# Nanobody design against UPF0235 protein DCQ77_11960

An arginine on a strand of the target offers a binder both backbone hydrogen bonds and a long, positively charged side chain. The target is UPF0235 protein DCQ77_11960 from Betaproteobacteria, possibly just one domain of it, and the binder is a 125-residue nanobody. Every structure and binding outcome here is computed, not measured.

Target sequence: MQFEPEQARILLYVQPGASSSEIVGLHDGALKLRVAAAAVDGKANTMVCHLIADAFALPRRCVKITVGAKSRRKTIIITPLDGEAAQKLEEMGKRYDKSS

Starting nanobody: QVQLQESGGGLVQAGGSLRLSCAASGHTSSIYAMGWFRQAPGKEREFVGAILLYGDFTSYADSVKDRFTISRDNAKNTVYLEMNNLKPEDTAVYYCAASSSVIFILSRQGTYNYWGQGTQVTVSS

Backbone model:
């Protein structure tokens, strides 16, 4: 039997050095986050992944930065996803559609 | 505000090759991924493959892996599907799709908010 888990991707813009960590909303082609940590180091990236996991009710181990670890513009990969989680993320993607 | 136009479909013998094109026009700076889906008669539309327009990532369905290749030409805003070693099972209408979402799953139809009209590929045995 062949099983290949689905993956989600999130395009992020990360503003470091904030007083608290939060998801701000759609900003210039990305989901904007504020994080209460210095940018482009391991602590900020860990905080980004945890914020995303907690906000979308995903296991923290499933959320990784795949592009832009040292950049404000990052790509998150989320894997593995079960069908319910994948459907929820697909629906959330319509909410954060740059063209709307 | 993005229009997609597929071309390159047709009739081909089993074992043959065909290249599909998908030209994007309009507000193309707003799309981050393009993909190909196909639908055979009486079946649901299925994922074929996709490419990120920023970066160097492609993804394919297992059934077409190693036979199909997706590439892009950014100057022409065009994505290609090169299909090799075609089988009768590849017969379908092929659709180009594009996503402007910042949260997306390349293999899922709901990720894509722009669709072409489709181009028929028929593989004779």

Numbering is sequential along each chain, not an antibody scheme. All changes are in the binder. Each mutant is made from and compared with the reference, the best design so far.

## Mutant 1

The changes are L to I at position 52, I to T at position 103 and I to Y at position 105. L52 grazes target R9, while the CDR3 isoleucines rest on hydrophobic residues: I103 on target I10, L89, M92 and Y96, and I105 on target A8, L81 and A86. The mutant is predicted to bind much more weakly. No reliable pose emerges, so the cause is uncertain.

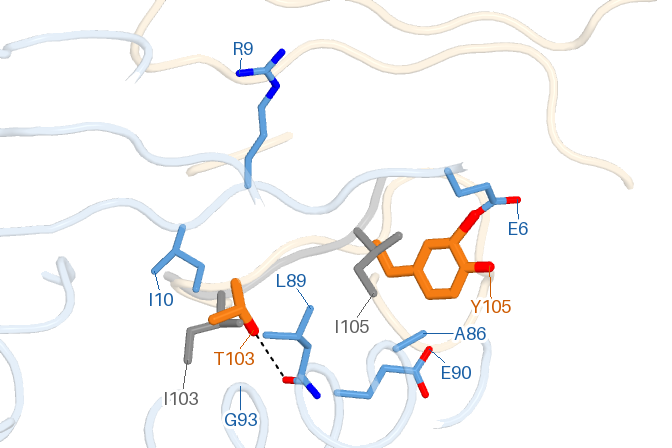
I to Y at position 105 and I to T at position 103 (old side chains gray, new orange), with target residues including I10, A86 and L89 in blue. Throughout, dashed lines are the polar contacts of just the one model drawn; the text goes by what most predictions agree on, which may be fewer bonds.

## Mutant 2

L to W at position 52, near target R9, accompanies R to F at position 108, where arginine forms salt bridges with target E6 and E90. Predicted binding is much weaker, with no dependable pose. Losing the charge between two glutamates may contribute.

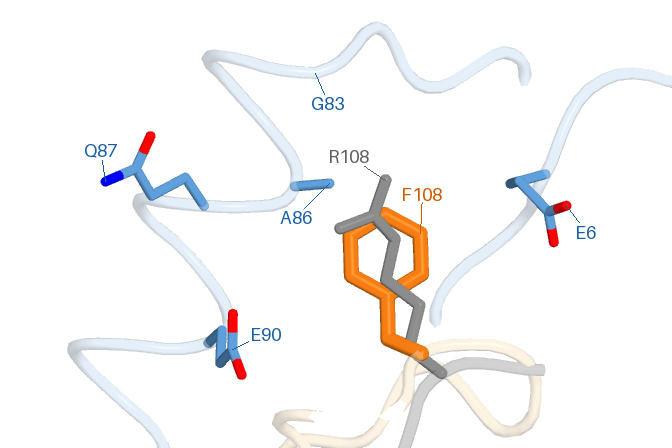
R to F at position 108, with target E6 and E90.

## Mutant 3

This mutant has S to I at position 30 and S to N at position 100. S30 brushes target K98, and S100 hydrogen-bonds to target D97, K98 and S99. It is predicted to bind more weakly. I30 finds no lasting contact and N100 only grazes D97 and S99, suggesting that an amide substitutes poorly for the hydroxyl.

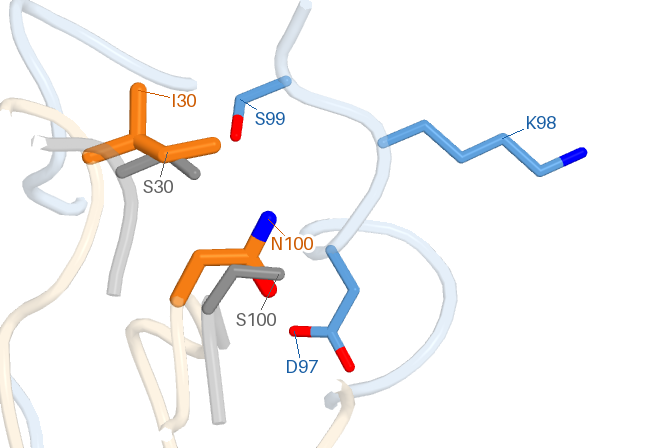
S to N at position 100 and S to I at position 30, with target D97, K98 and S99.

## Mutant 4

I to L at position 103, in the hydrophobic patch around target I10, comes with G to D at position 110, whose backbone hydrogen-bonds to target E90. Much weaker binding is predicted, and the pose is unresolved. Aspartate might repel E90, or leucine's different branching might fit poorly.

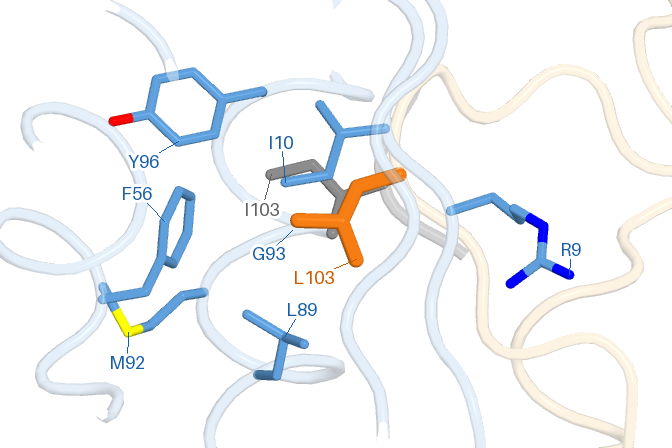
I to L at position 103, with target I10, L89 and Y96.

## Mutant 5

Here the changes are S to N at position 30, S to I at position 100 and I to V at position 103. The originals meet target K98, the D97–S99 loop and the I10 patch, respectively. The mutant is predicted to bind far more weakly. N30 and I100 make no steady contact, and V103 gains target F56 but loses M92 and Y96. The missing hydroxyl and shorter side chain could both matter.

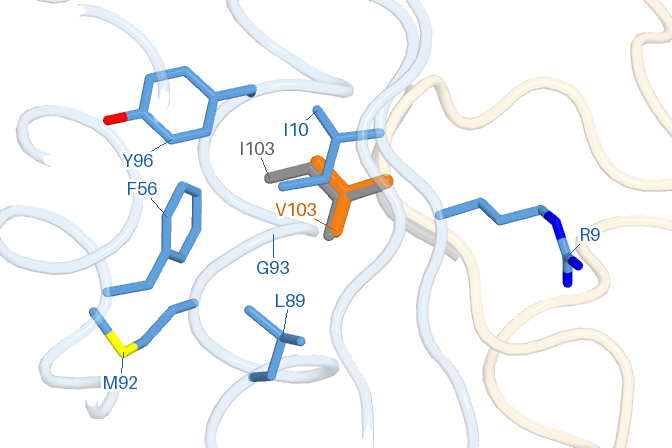
I to V at position 103, with target F56, M92 and Y96.

## Mutant 6

Y to E at position 32 joins S to T at position 100. Y32 touches target L11 and hydrogen-bonds to the G29 backbone, while S100 bonds to the target's D97–S99 loop. The pair is predicted to bind more tightly and becomes the reference. E32 still touches L11 and forms a salt bridge with K98. T100 keeps serine's bonds and adds packing against S99. Either gain could be responsible.

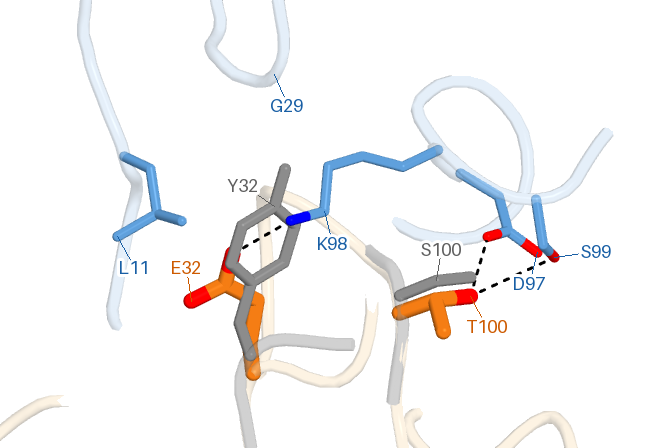
S to T at position 100 and Y to E at position 32, with target L11, K98 and S99.

## Mutant 7

This one combines Y to R at position 54, I to V at position 105 and L to P at position 106. Y54 has no steady contact, I105 lies against target Q7, A8, L81 and A86, and L106 skims Q7. Predicted binding is about the same, so the reference stays. V105 shifts to target L89 and binder F57 reaches Q7, but repulsion between R54 and target K98 may offset any benefit.

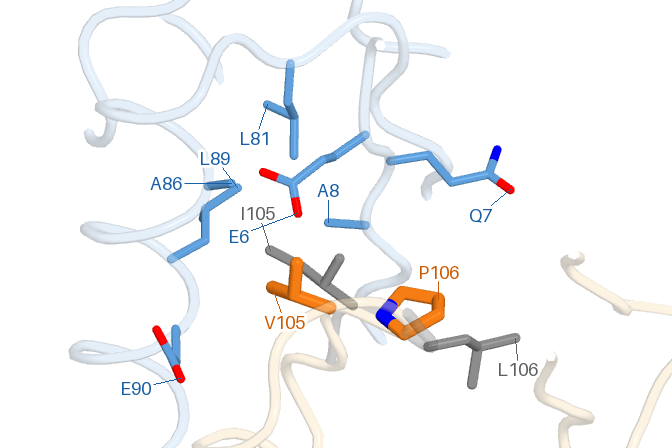
I to V at position 105 and L to P at position 106, with target Q7, A8 and L89.

## Mutant 8

F to Y at position 57, against target R9, is paired with V to F at position 102. V102 makes backbone hydrogen bonds with target L11 and Y96 and nestles among L26, G29 and A30. The prediction is much weaker binding. Y57 gains a hydrogen bond to R9, but F102 loses the backbone bond to Y96, and binder E32 loses its salt bridge. The ring may push the target's terminal loop aside.

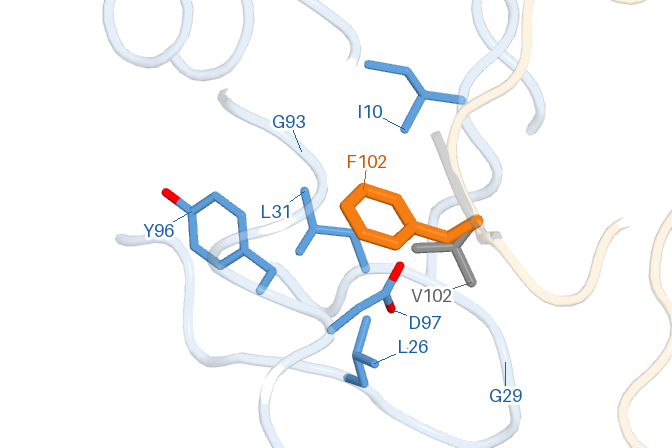
V to F at position 102, with target L26, L31 and Y96.

## Mutant 9

The changes are L to I at position 52, V to A at position 102 and F to A at position 104. L52 touches target R9, V102 sits by L26 and Y96, and F104 covers R9 and L11. This mutant is predicted to bind much more weakly. I52 still meets R9, and the alanines keep backbone bonds to the target strand but shed most packing, which is the likely cost.

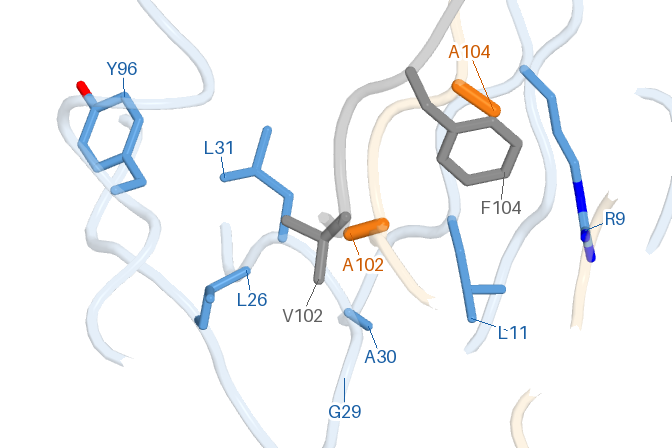
V to A at position 102 and F to A at position 104, with target R9, L11 and L26.

## Mutant 10

S to D at position 29 comes with F to Y at position 104 and T to I at position 111. S29 and T111 lightly touch target K98 and E90, respectively, and F104 covers R9 and L11. Weaker binding is predicted. D29 and Y104 keep the old contacts and I111 packs against E90. Binder positions 32, 52 and 103 lose some packing, but the cause is unclear.

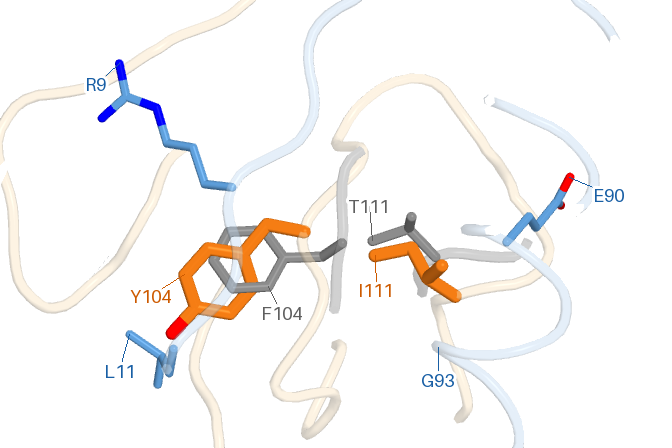
F to Y at position 104 and T to I at position 111, with target R9, L11 and E90.

## Mutant 11

This mutant carries S to R at position 30, I to L at position 103 and I to W at position 105. S30 rests on target K98, and the isoleucines occupy the patches around I10 and L81. It is predicted to bind far more weakly, with no trustworthy pose. Repulsion from K98 and poor hydrophobic fit are both plausible.

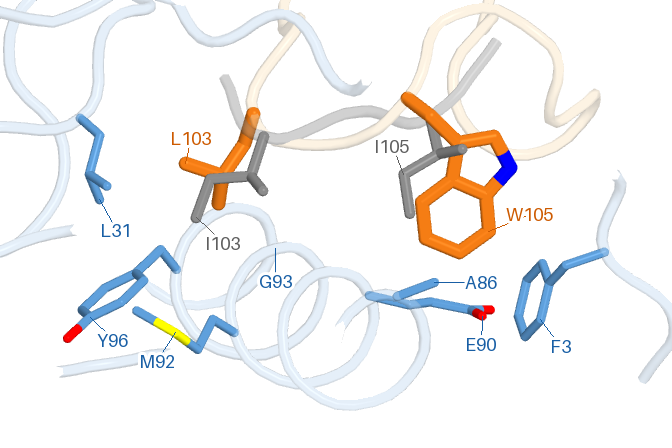
I to W at position 105 and I to L at position 103, with target A86, M92 and Y96.

## Mutant 12

L to E at position 52, I to V at position 105 and G to S at position 110 replace residues contacting target R9, the L81 patch and E90, respectively. Predicted binding is much weaker. E52 forms a salt bridge with R9, S110 hydrogen-bonds to E90, and V105 retains A8 and L81. These contacts do not explain the drop.

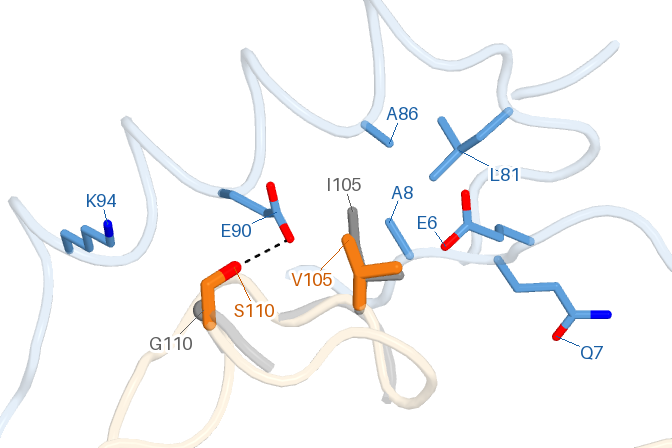
I to V at position 105 and G to S at position 110, with target A8, L81 and E90.

## Mutant 13

F to K at position 57, on target R9, accompanies R to L at position 108, between target E6 and E90. The mutant is predicted to bind much more weakly. Both new residues make only glancing contact. The lost salt bridges probably matter, as may a positive charge beside R9.

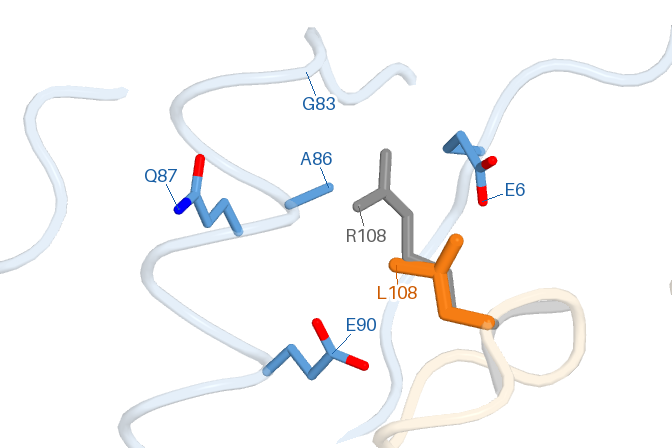
R to L at position 108, with target E6, A86 and E90.

## Mutant 14

The changes are F to P at position 57, S to I at position 107 and G to T at position 110. F57 touches target R9, S107 hydrogen-bonds to E6, and G110 to E90. Binding is predicted to be far weaker. P57 loses contact, I107 merely packs against E6, and T110 bonds to E90. Binder T100 and V102 each lose a hydrogen bond, hinting at a displaced CDR3.

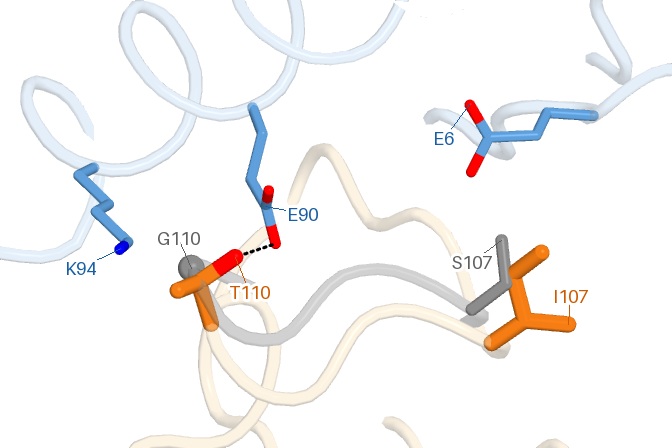
G to T at position 110 and S to I at position 107, with target E6 and E90.

## Mutant 15

T to V at position 111, at the edge of target E90, joins Y to A at position 114, where tyrosine hydrogen-bonds to target S99. Predicted binding is essentially unchanged, and the reference is kept. V111 packs against E90 while A114 loses contact, so the tyrosine may be dispensable or its loss compensated.

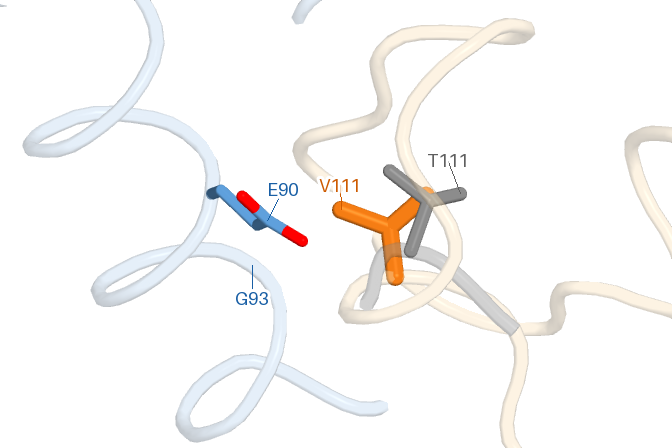
T to V at position 111, with target E90 and G93.

## Mutant 16

S to W at position 30 comes with S to Q at position 101. S30 touches target K98, and S101 hydrogen-bonds to the backbone of target G93. This mutant is predicted to bind more tightly and is the new reference. W30 lies against K98 and S99, with a backbone bond to K98. Q101 trades serine's bond for packing against both G93 and D97. Together they probably cover the target's terminal loop better.

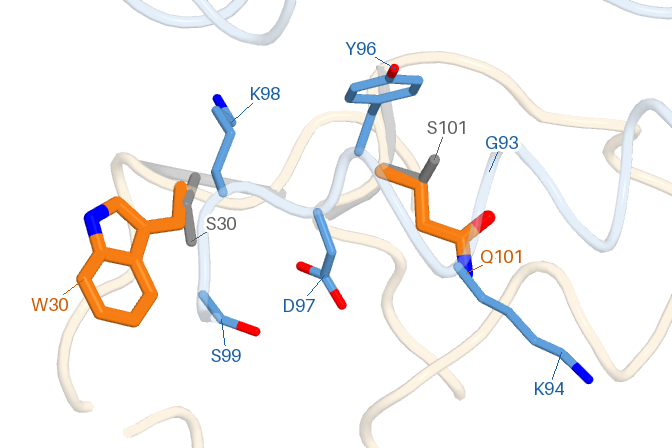
S to Q at position 101 and S to W at position 30, with target G93, D97, K98 and S99.

## Mutant 17

I to F at position 103, in the target's I10 patch, is combined with G to R at position 110, which now only skims target E90 and K94. Much weaker binding is predicted. F103 additionally reaches target L31 and F56, and R110 packs against E90 but sits near the positive K94. Crowding or repulsion may outweigh the added contact.

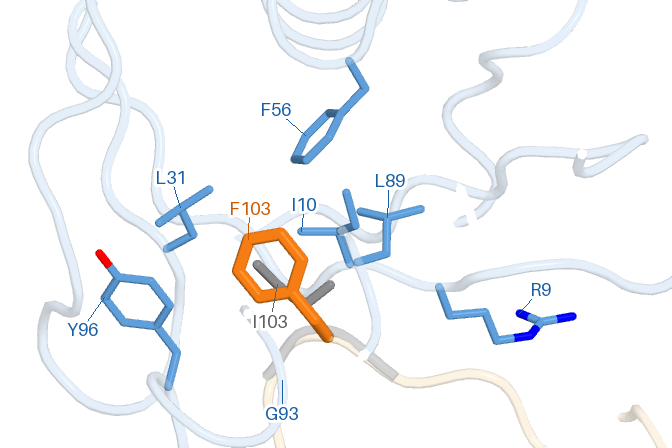
I to F at position 103, with target I10, L31 and F56.

## Mutant 18

The changes are G to E at position 55, I to V at position 105 and L to P at position 106. G55 and L106 have no steady contact, and I105 touches target A8, L81 and A86. The mutant is predicted to bind more tightly and becomes the reference. E55 forms a salt bridge with target R9, V105 moves to L89, and P106 grazes Q7. The salt bridge is a plausible cause, since mutant 7 shares the other changes without a gain, but its background differs and it also carries R54.

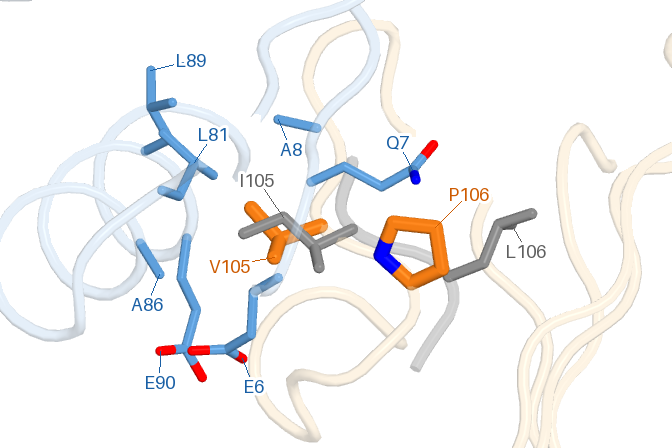
I to V at position 105 and L to P at position 106, with target Q7, L81 and L89.

## What the predictions favor

Mutant 18 is the best design, carrying E32, T100, W30, Q101, E55, V105 and P106. It is predicted to bind much more tightly than the start, with a confidently modelled interface.

Final nanobody: QVQLQESGGGLVQAGGSLRLSCAASGHTSWIEAMGWFRQAPGKEREFVGAILLYEDFTSYADSVKDRFTISRDNAKNTVYLEMNNLKPEDTAVYYCAASTQVIFVPSRQGTYNYWGQGTQVTVSS

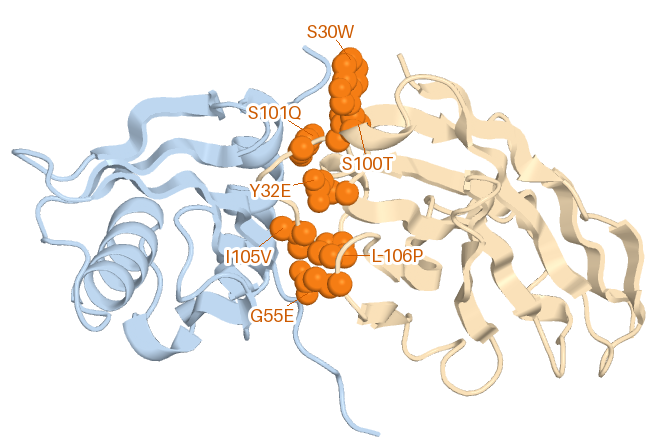
The final complex, with the target pale blue, the binder pale orange and changed side chains as orange spheres.

Because changes come in groups, single-position preferences are inferences. The predictions favor a CDR3 core of V102, I103 and F104, pairing backbones with target R9, L11 and Y96 and packing around L26, I10 and L89. Medium, branched hydrophobes suit binder positions 102 and 103, phenylalanine suits 104, and valine or isoleucine suits 105.

Around this core, they favor complementary charges: binder R108 between target E6 and E90, E32 by K98, and E55 by R9. The target's D97–S99 loop favors a small hydroxyl at binder position 100, with W30 and Q101 packed alongside.

Avoid resizing or reshaping positions 102 and 103, bulky rings at 105, and losing R108 or the hydroxyl at 100. Every mutant replacing binder L52, F57 or G110 is also predicted to bind much more weakly, even when it gains a hydrogen bond or salt bridge.